The target is a DUF5405 domain-containing protein from Bacillales.

Target sequence: MNNTILKSNKNTYFVKYPINAHCEAEEILGYPITQLNDKNAGMFTFRTLMYVGLKYAGKVVPMEQAGDIMQEVIADKGMEYFTNEISKAISKSLTQQNNNTYKHNNGKKR

Starting antibody Fv, numbered sequentially along each chain: VH: EVQLVESGGGLVQPGGSLRLSCAASEFDVSKYFMSWVRQAPGKGLEWVSVIYLFGNTQYADSVKGRFTISRDNSKNTLYLQMNSLRAEDTGVYYCARADGTALKYWGQGTLVTVSS VL: DIQMTQSPSSLSASVGDRVTITCQASQDILDDLNWYQQKPGKAPKLLIFDATNLQTGVPSRFSASGSGTDFTFTISSLQPEDIATYYCHQDFDSVETFGQGTRLEIK

Predicted starting complex, target first:
């Protein structure tokens, strides 16, 4: 599973979204991250995604610290950069899981 | 199965405008990264633009400020609005859907010719 | 922007030959590199995603390796239907780029 990089001026952070990250984010948000859109993607959503993404890339921090890291990245690289990179990380995880799940389920029904 | 059909290409004068459409079938355009990629005659592929899951977008520097990617979910259609067209914008324009971030599904392309 | 440089620009080989194409990124892009095949008059086709993963339905004679800045694409035994131009593509950066392409011919 490839990590996605989020950079600030001084730091590099890794995020990834395996199935367990999707499950944990869904528990916190109250809905699956596959249902995210421009109407429900607010700051609580993005902080939750940052928190779980960091955690499943090996950096477990409190939710408030995930918010601080998010603010550091946004301050240095902009909201568009942050949003684009998070969207890419989620999309990559969905593709690997969706392709494997669809074709894997067909092949596993024995 | 998944199909993408581009339309709206044609001959246009420099400085003119054109809107390309990409009709999608068998999937919801709002659930995937959708991209435009172009190819000048006899040349290589050039990435143009992407629209992401949250509606946020990105553009190649060569088109930024002149081109706008958008989608209409009720028509399941991706658009590329092209303004201030230049001769170097001439080429075949492909619509593509990503699987993850890699471009798995492609239309057959629509030709845009920018010439006096 | 991240520059992607393919080598060679064109290549002629016989059926059954092992063919190797390289792609070099101007900075570290991890594994965020894809390979496409484009046959004359057709849209591109995804062959390999994330540096090494063979797309479903793509013949096993196609493979790829590499990470970071240096990537390699291989056809183990060239077939007549492999006449095409091959492109690498990085999606590491928000501004994506393709290599200039490698035109493959059968002699």
């Amino acid at each position: 599973m490839n990590n996605t990089i989020l950079k600030s001026n001084k730091n590099t952070y890794f995020v990834k979204y395996p199935i367990n990250a999707h499950c944990e984010a869904e528990e916190i948000l109250g809905y699956p991250i596959t249902q995210l859109n421009d109407k429900n993607a607010g700051m609580f959503t993005f902080r939750t995604l940052m928190y779980v993404g960091l955690k499943y890339a090996g950096k477990v921090v409190p939710m408030e610290q995930a918010g601080d890291i998010m603010q550091e990245v946004i301050a240095d690289k902009g909201m568009e950069y942050f949003t684009n990179e998070i969207s890419k990380a989620i999309s990559k995880s969905l593709t690997q899981q969706n392709n494997n799940t669809y074709k894997h389920n067909n092949g596993k029904k024995r | 199965e998944v199909q993408l059909v581009e339309s709206g290409g044609g001959l246009v004068q420099p400085g003119g405008s054109l809107r390309l459409s990409c009709a999608a079938s068998e999937f919801d355009v709002s659930k995937y990264f959708m991209s435009w990629v172009r190819q000048a005659p006899g040349k290589g592929l050039e990435w143009v633009s992407v629209i992401y899951l949250f509606g946020n977008t990105q553009y190649a520097d060569s088109v930024k400020g002149r081109f706008t990617i958008s989608r209409d979910n009720s028509k399941n259609t991706l658009y590329l609005q092209m303004n201030s067209l230049r001769a170097e914008d001439t080429g075949v324009y492909y619509c593509a859907r990503a699987d993850g971030t890699a471009l798995k599904y492609w239309g057959q392309g629509t030709l845009v010719t920018v010439s006096s | 922007d991240i520059q992607m440089t393919q080598s060679p620009s064109s290549l002629s080989a016989s059926v059954g030959d092992r063919v190797t194409i390289t792609c070099q990124a101007s900075q570290d892009i991890l594994d965020d590199l894809n390979w496409y095949q484009q046959k004359p008059g057709k849209a591109p086709k995804l062959l390999i995603f994330d540096a090494t993963n063979l797309q479903t339905g793509v013949p096993s004679r196609f493979s790829a390796s590499g990470s970071g800045t240096d990537f390699t694409f291989t056809i183990s035994s060239l077939q007549p239907e492999d006449i095409a131009t091959y492109y690498c593509h990085q999606d590491f950066d928000s501004v994506e780029t393709f290599g200039q392409g490698t035109r493959l011919e059968i002699k």

All structures and effects on binding here are computed predictions, presumably reasonable guesses, and none has been measured.

## Mutant 1

Problem: What does heavy-chain G100H do to predicted binding?

Solution: It weakens it greatly. Gly100, in CDR-H3, hydrogen-bonds through its backbone to the target's helical Ser91. With histidine, no reliable pose emerges, perhaps because a backbone lying so near the helix leaves little room for a ring.

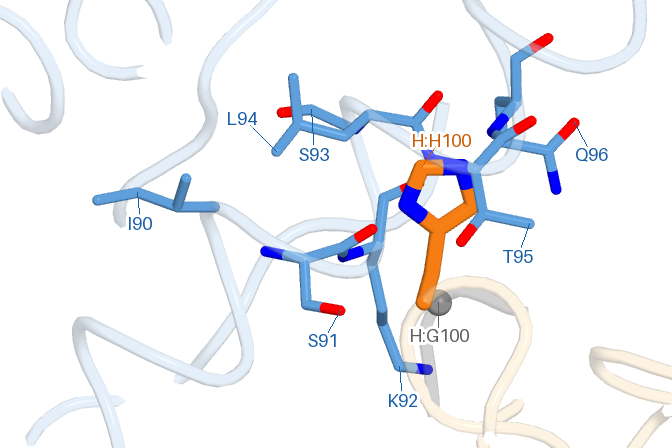
Heavy-chain G100H overlaid on the earlier pose near target Ser91, Lys92 and Thr95, with the old side chain gray, the new orange and target residues blue. Here and below, any dashes link polar atoms that lie close in one sampled model; the text counts only contacts that most of the models share.

## Mutant 2

Problem: Is heavy-chain L53I with light-chain D32S and D91R predicted to bind more tightly than the working design?

Solution: No, far less tightly, and its placement is uncertain. Originally, the Leu53 backbone bonds to target Ser87, while Asp32 and Asp91 form salt bridges with target Lys92. Removing both acids and adding a positive charge plausibly repels that lysine, though no mutation is isolated.

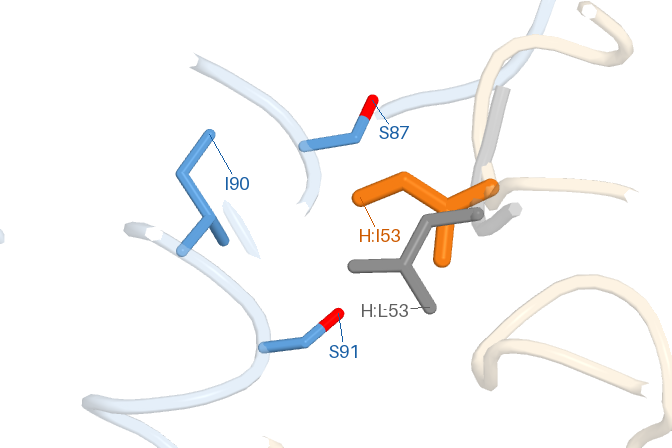
Heavy-chain L53I beside target Ser87, Ile90 and Ser91.

## Mutant 3

Problem: Is there any binding benefit from heavy-chain L53R and G100D with light-chain L30I?

Solution: None; they are a large predicted liability, leaving no dependable pose. Leu53 and Gly100 hold the target helix through their backbones, and Leu30 rests on Ile5 in a target strand. Charged side chains may be hard to accommodate against the helix, but the effects cannot be separated.

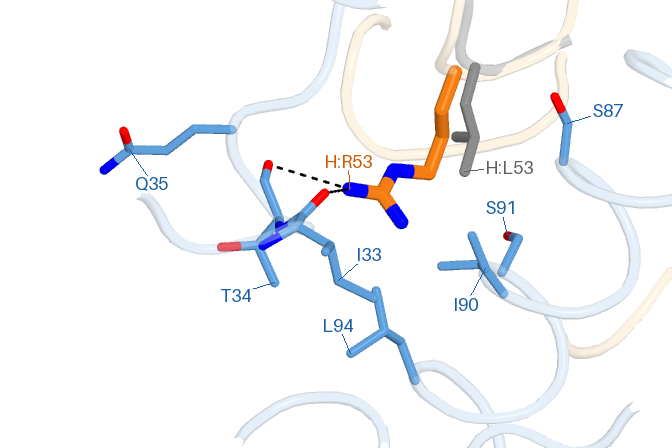
Heavy-chain L53R near target Thr34, Ser87, Ile90 and Ser91.

## Mutant 4

Problem: What do heavy-chain Y52D and light-chain D32P and D93T do to predicted binding?

Solution: They weaken it sharply, and the complex cannot be placed with confidence. In the working design, Tyr52 lies against target Asn84, Ser87 and Lys88, Asp32 pairs with Lys92, and the Asp93 backbone bonds to Lys88. Proline might distort CDR-L1, but any of the three could be responsible.

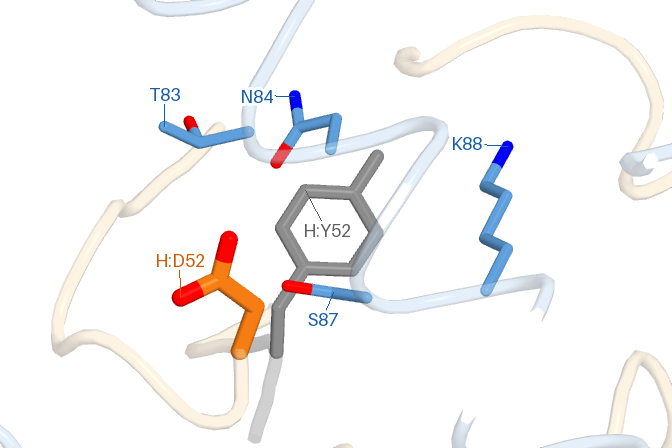
Heavy-chain Y52D beside target Thr83, Asn84, Ser87 and Lys88.

## Mutant 5

Problem: Is heavy-chain D99S and T101W with light-chain L30W expected to bind more tightly?

Solution: No, much less tightly. Asp99 originally touches target Thr95, Thr101 fits against Lys88 and Lys92, and Leu30 meets Ile5. The tryptophans may overcrowd these sites, although without a trustworthy pose that remains a guess.

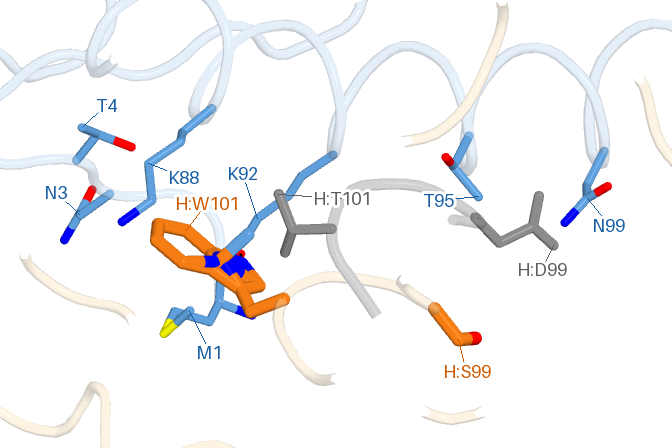
Heavy-chain T101W and D99S near target Lys88, Lys92, Thr95 and Asn99.

## Mutant 6

Problem: Does light-chain D32S alone bring any binding benefit?

Solution: No benefit and no harm is predicted. Serine gives up the salt bridge and only grazes target Lys92. Light-chain Asp50 loses its bond to Gln96, while heavy-chain Leu53 gains contact with Ser91. Light-chain Asp50 and Asp91 probably satisfy Lys92 well enough, so D32S alone does not explain mutant 2. The working design keeps Asp32.

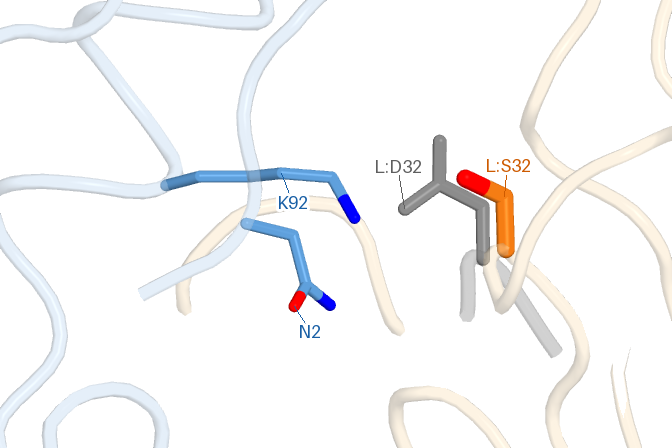
Light-chain D32S near target Asn2 and Lys92.

## Mutant 7

Problem: What does heavy-chain Y52W do to predicted binding?

Solution: It weakens it. Tyrosine in this CDR-H2 position packs against target Asn84, Ser87 and Lys88, whereas tryptophan yields no settled pose. The larger ring may fit this polar stretch of helix poorly.

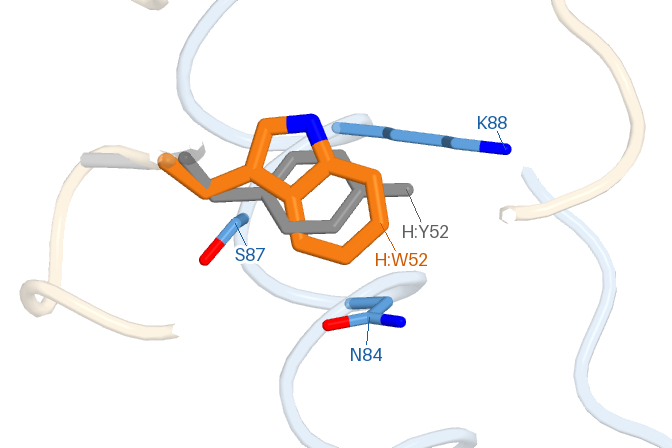
Heavy-chain Y52W beside target Asn84, Ser87 and Lys88.

## Mutant 8

Problem: Is the heavy-chain D28T, F33L and K104A mutant predicted to bind more tightly?

Solution: Yes, far more tightly, and it becomes the working design. Positions 28 and 104 make no lasting target contact before or after. In CDR-H1, Phe33 presses on target Ser87, Lys88 and Ser91, which leucine only brushes.

The pose shifts, and heavy-chain Leu53 now packs against Ser87, Ile90 and Ser91. Light-chain Asp50 and Asp91 lose their salt bridges to Lys92, and Asp50 its bond to Gln96. A smaller residue 33 may let the helix settle against CDR-H2, though this mutant cannot apportion the credit.

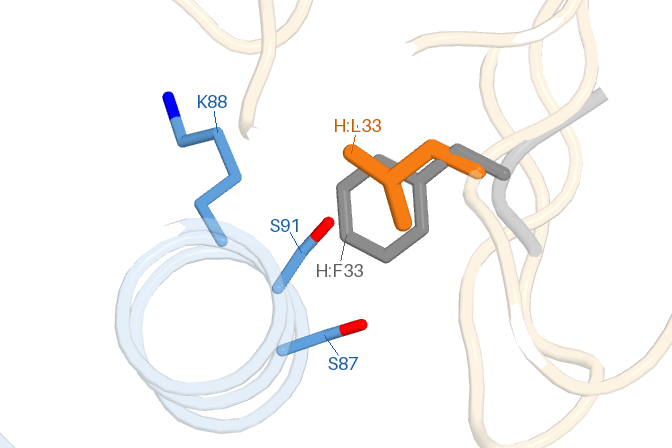
Heavy-chain F33L beside target Ser87, Lys88 and Ser91.

## Mutant 9

Problem: Is there any binding benefit from heavy-chain T101Y with light-chain L30F and N53H?

Solution: None; the predicted penalty is large, and no convincing pose remains. Beforehand, Thr101 sits against target Lys88 and Lys92, Leu30 meets Ile5, and Asn53 skims Lys103 and Lys108. As in mutant 5, an aromatic ring at 101 is a suspect, but an unproven one.

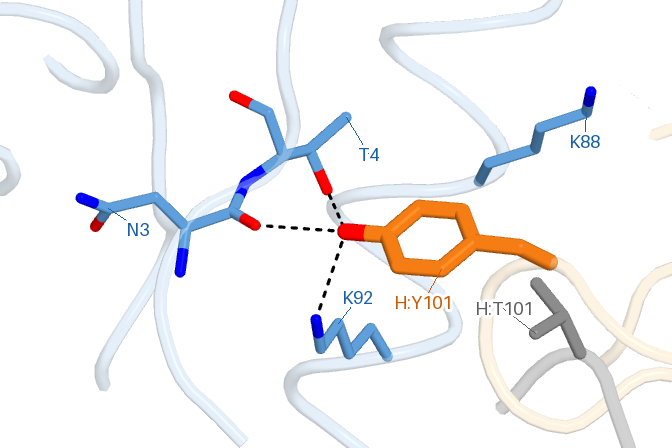
Heavy-chain T101Y near target Asn3, Thr4, Lys88 and Lys92.

## Mutant 10

Problem: What does heavy-chain T101Q do to predicted binding?

Solution: It weakens it greatly. Glutamine still packs against target Lys88 and trades threonine's packing on Lys92 for a hydrogen bond, but the pose moves. The site seems to prefer a compact side chain, which would also fit the tryptophan and tyrosine mutants. A new hydrogen bond need not improve a design.

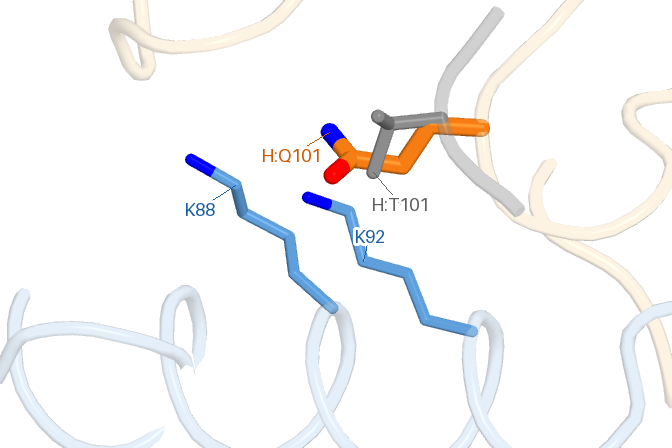
Heavy-chain T101Q beside target Lys88 and Lys92.

## Mutant 11

Problem: Is the light-chain L30I mutant expected to bind more tightly?

Solution: No, about as tightly, and Leu30 stays. Isoleucine makes only faint contact with target Ile5, where leucine packs, while heavy-chain Phe54 picks up Leu49. The exact hydrophobic shape at this CDR-L1 position appears to matter little.

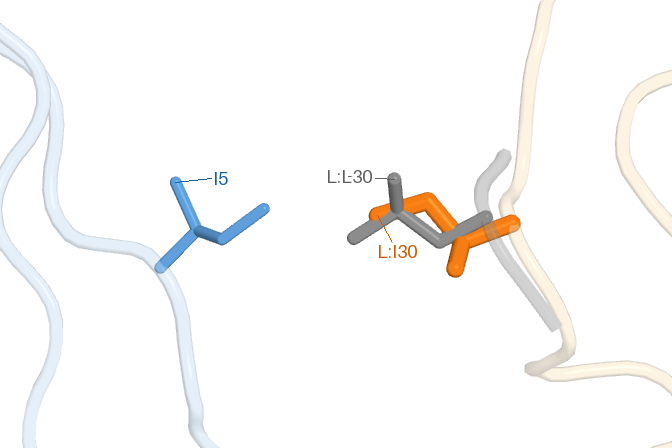
Light-chain L30I beside target Ile5.

## Mutant 12

Problem: Does heavy-chain G100H bring any binding benefit in the current working design?

Solution: None; it is a major predicted liability. Histidine keeps glycine's backbone bonds to target Ser91 and Thr95 and adds packing on Lys92, Thr95 and Gln96. Light-chain Ser94 also gains a bond to Glu85. These gains do not explain the result, but the pose shifts, suggesting that making room for the ring compromises the overall fit.

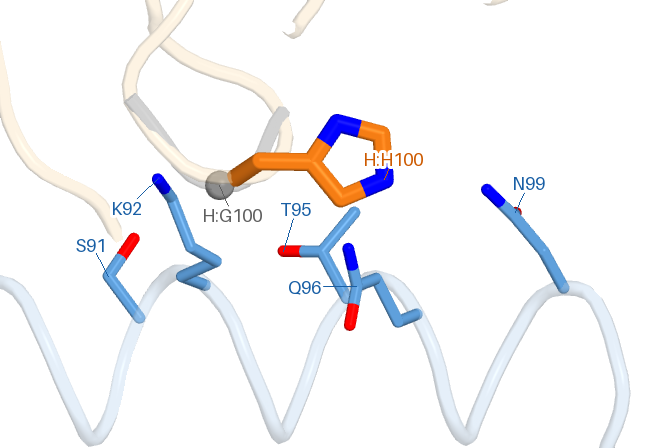
Heavy-chain G100H among target Ser91, Lys92, Thr95 and Gln96.

## Mutant 13

Problem: What do heavy-chain L33M and F54Y with light-chain L54Y do to predicted binding?

Solution: They weaken it. Heavy-chain Phe54 nestles among target Leu36, Ala41, Phe46, Ile86 and Ser87. Tyrosine keeps only Leu36 and Ser87 and bonds to the backbone of target Ile33. Met33 packs on Ser91, which leucine merely brushes, and light-chain position 54, previously without steady contact, now engages target Tyr102, Lys103 and His104.

The pose shifts, giving heavy-chain Asn56 and Thr57 new hydrogen bonds but pulling Leu53 off Ser87 and Ile90. The hydroxyl may suit the largely nonpolar pocket poorly, though its effect is not isolated.

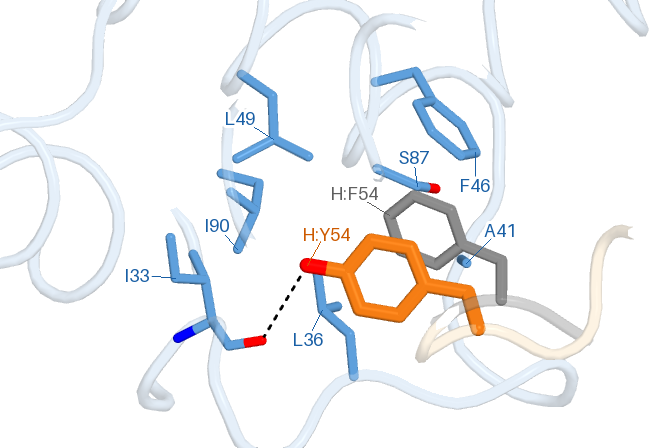
Heavy-chain F54Y near target Ile33, Leu36, Ala41, Phe46 and Ser87.

## Mutant 14

Problem: Is heavy-chain T28D and A104K with light-chain L30F predicted to bind more tightly?

Solution: No, about as tightly, so the working design stands. Phe30 packs on target Ile5 as leucine does, and the restored Asp28 and Lys104 still make no steady contact. Undoing those two mutations costs nothing evident, which points to F33L as the source of mutant 8's gain, unless L30F masks a loss.

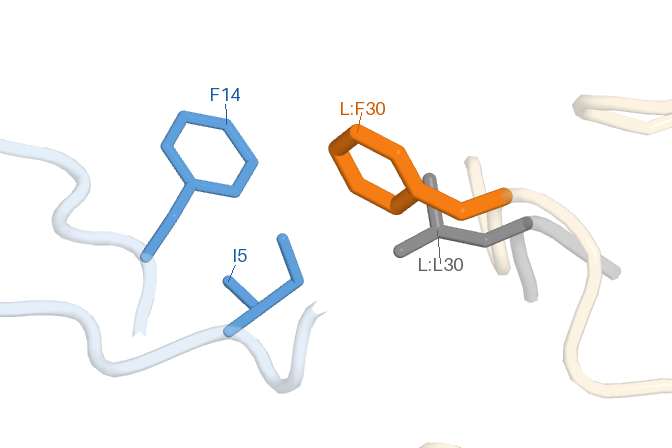
Light-chain L30F near target Ile5 and Phe14.

## Mutant 15

Problem: Is there any binding benefit from heavy-chain L53F, D99K and G100S?

Solution: None; together they are a severe predicted liability. Phe53 reaches target Leu36 and keeps Ile90, but loses leucine's backbone bond to Ser87 and its packing on Ser87 and Ser91. Lys99 scarcely meets Thr95, where aspartate packs. Ser100 touches Lys92 but lacks glycine's backbone bonds to Ser91 and Thr95.

In the shifted pose, heavy-chain Phe54 gains Leu49 and Asn56 loses its bond to Thr83. Losing the backbone anchors along the helix is a plausible cause.

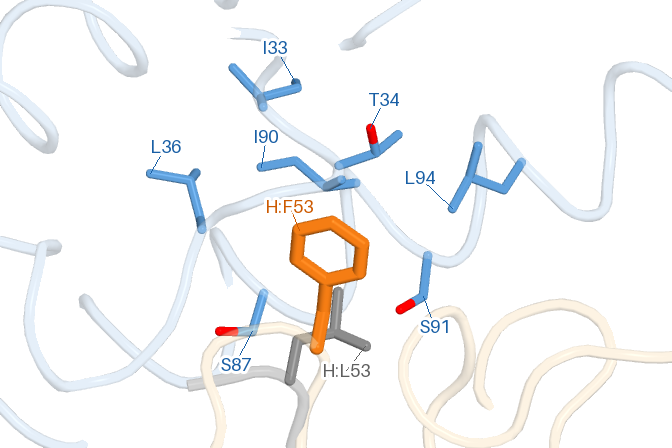
Heavy-chain L53F near target Leu36, Ser87, Ile90 and Ser91.

## Mutant 16

Problem: What does heavy-chain Y52D alone do to predicted binding?

Solution: It strengthens it, and the mutation is kept. Tyrosine packs against target Asn84, Ser87 and Lys88. Aspartate leaves Lys88, packs against Thr83, Asn84 and Ser87, and hydrogen-bonds to Thr83 and the Asn84 backbone. Heavy-chain Leu33 now packs on Lys88, Phe54 on Thr83 and Asn56 on Glu80. Heavy-chain Leu53 loses Ser91, and heavy-chain Asn56 and light-chain Ser94 lose their bonds to Asn84.

A short polar side chain seems to match this surface better than a ring, consistent with the tryptophan result. Mutant 4's poor showing may therefore reflect its light-chain mutations or its earlier background, which still had Phe33.

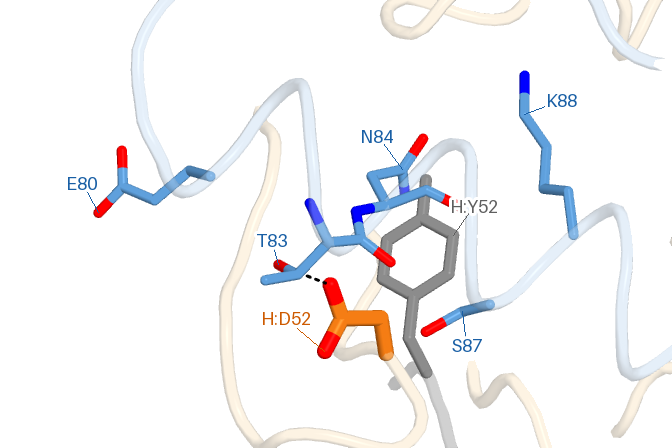
Heavy-chain Y52D near target Glu80, Thr83, Asn84, Ser87 and Lys88.

## What the predictions favor

The best design is mutant 16, carrying heavy-chain D28T, F33L, Y52D and K104A with an unchanged light chain. It is predicted to bind far better than the start, with a confidently modelled interface.

Final sequence: VH: EVQLVESGGGLVQPGGSLRLSCAASEFTVSKYLMSWVRQAPGKGLEWVSVIDLFGNTQYADSVKGRFTISRDNSKNTLYLQMNSLRAEDTGVYYCARADGTALAYWGQGTLVTVSS VL: DIQMTQSPSSLSASVGDRVTITCQASQDILDDLNWYQQKPGKAPKLLIFDATNLQTGVPSRFSASGSGTDFTFTISSLQPEDIATYYCHQDFDSVETFGQGTRLEIK

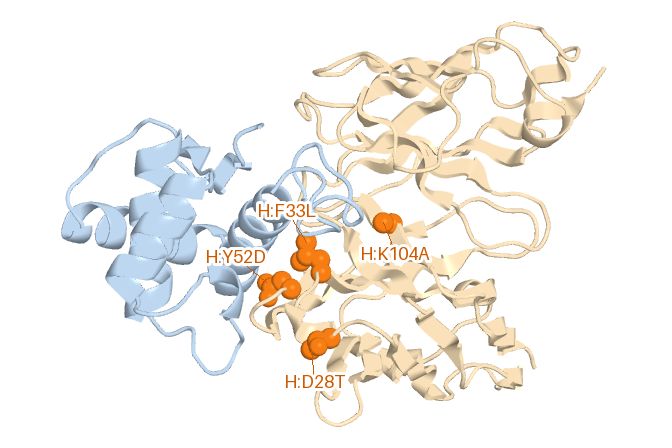
The final complex, with the target pale blue, the binder pale orange and side chains that differ from the start as orange spheres.

The predictions favor a close fit along the target helix from Glu80 to Thr95. On the heavy chain, that means a short, polar Asp52 at Thr83 and Asn84, and probably leucine over phenylalanine at 33, beside Lys88. Leu53 supplies packing on Ile90 and a backbone bond to Ser87, while nonpolar Phe54 occupies the pocket formed by Leu36, Ala41, Phe46 and Ile86. CDR-H3 does best staying small, with Gly100 bonded to Thr95 and Thr101 against Lys88 and Lys92.

On the light chain, the backbone of residues 91 to 93 holds target Lys88, Ser94 bonds to Glu85, and Phe92 joins residue 30 on Ile5. Leucine, isoleucine or phenylalanine appears acceptable at 30. Asp32 pairs with Lys92, although it is dispensable in the starting design, where other acids share that lysine.

The predictions most clearly disfavor extra bulk at heavy-chain 52, 100 and 101, even when it adds contacts. Replacing heavy-chain Leu53 or Phe54, or putting a positive charge near target Lys92, also looks risky, though those changes appear only in combinations.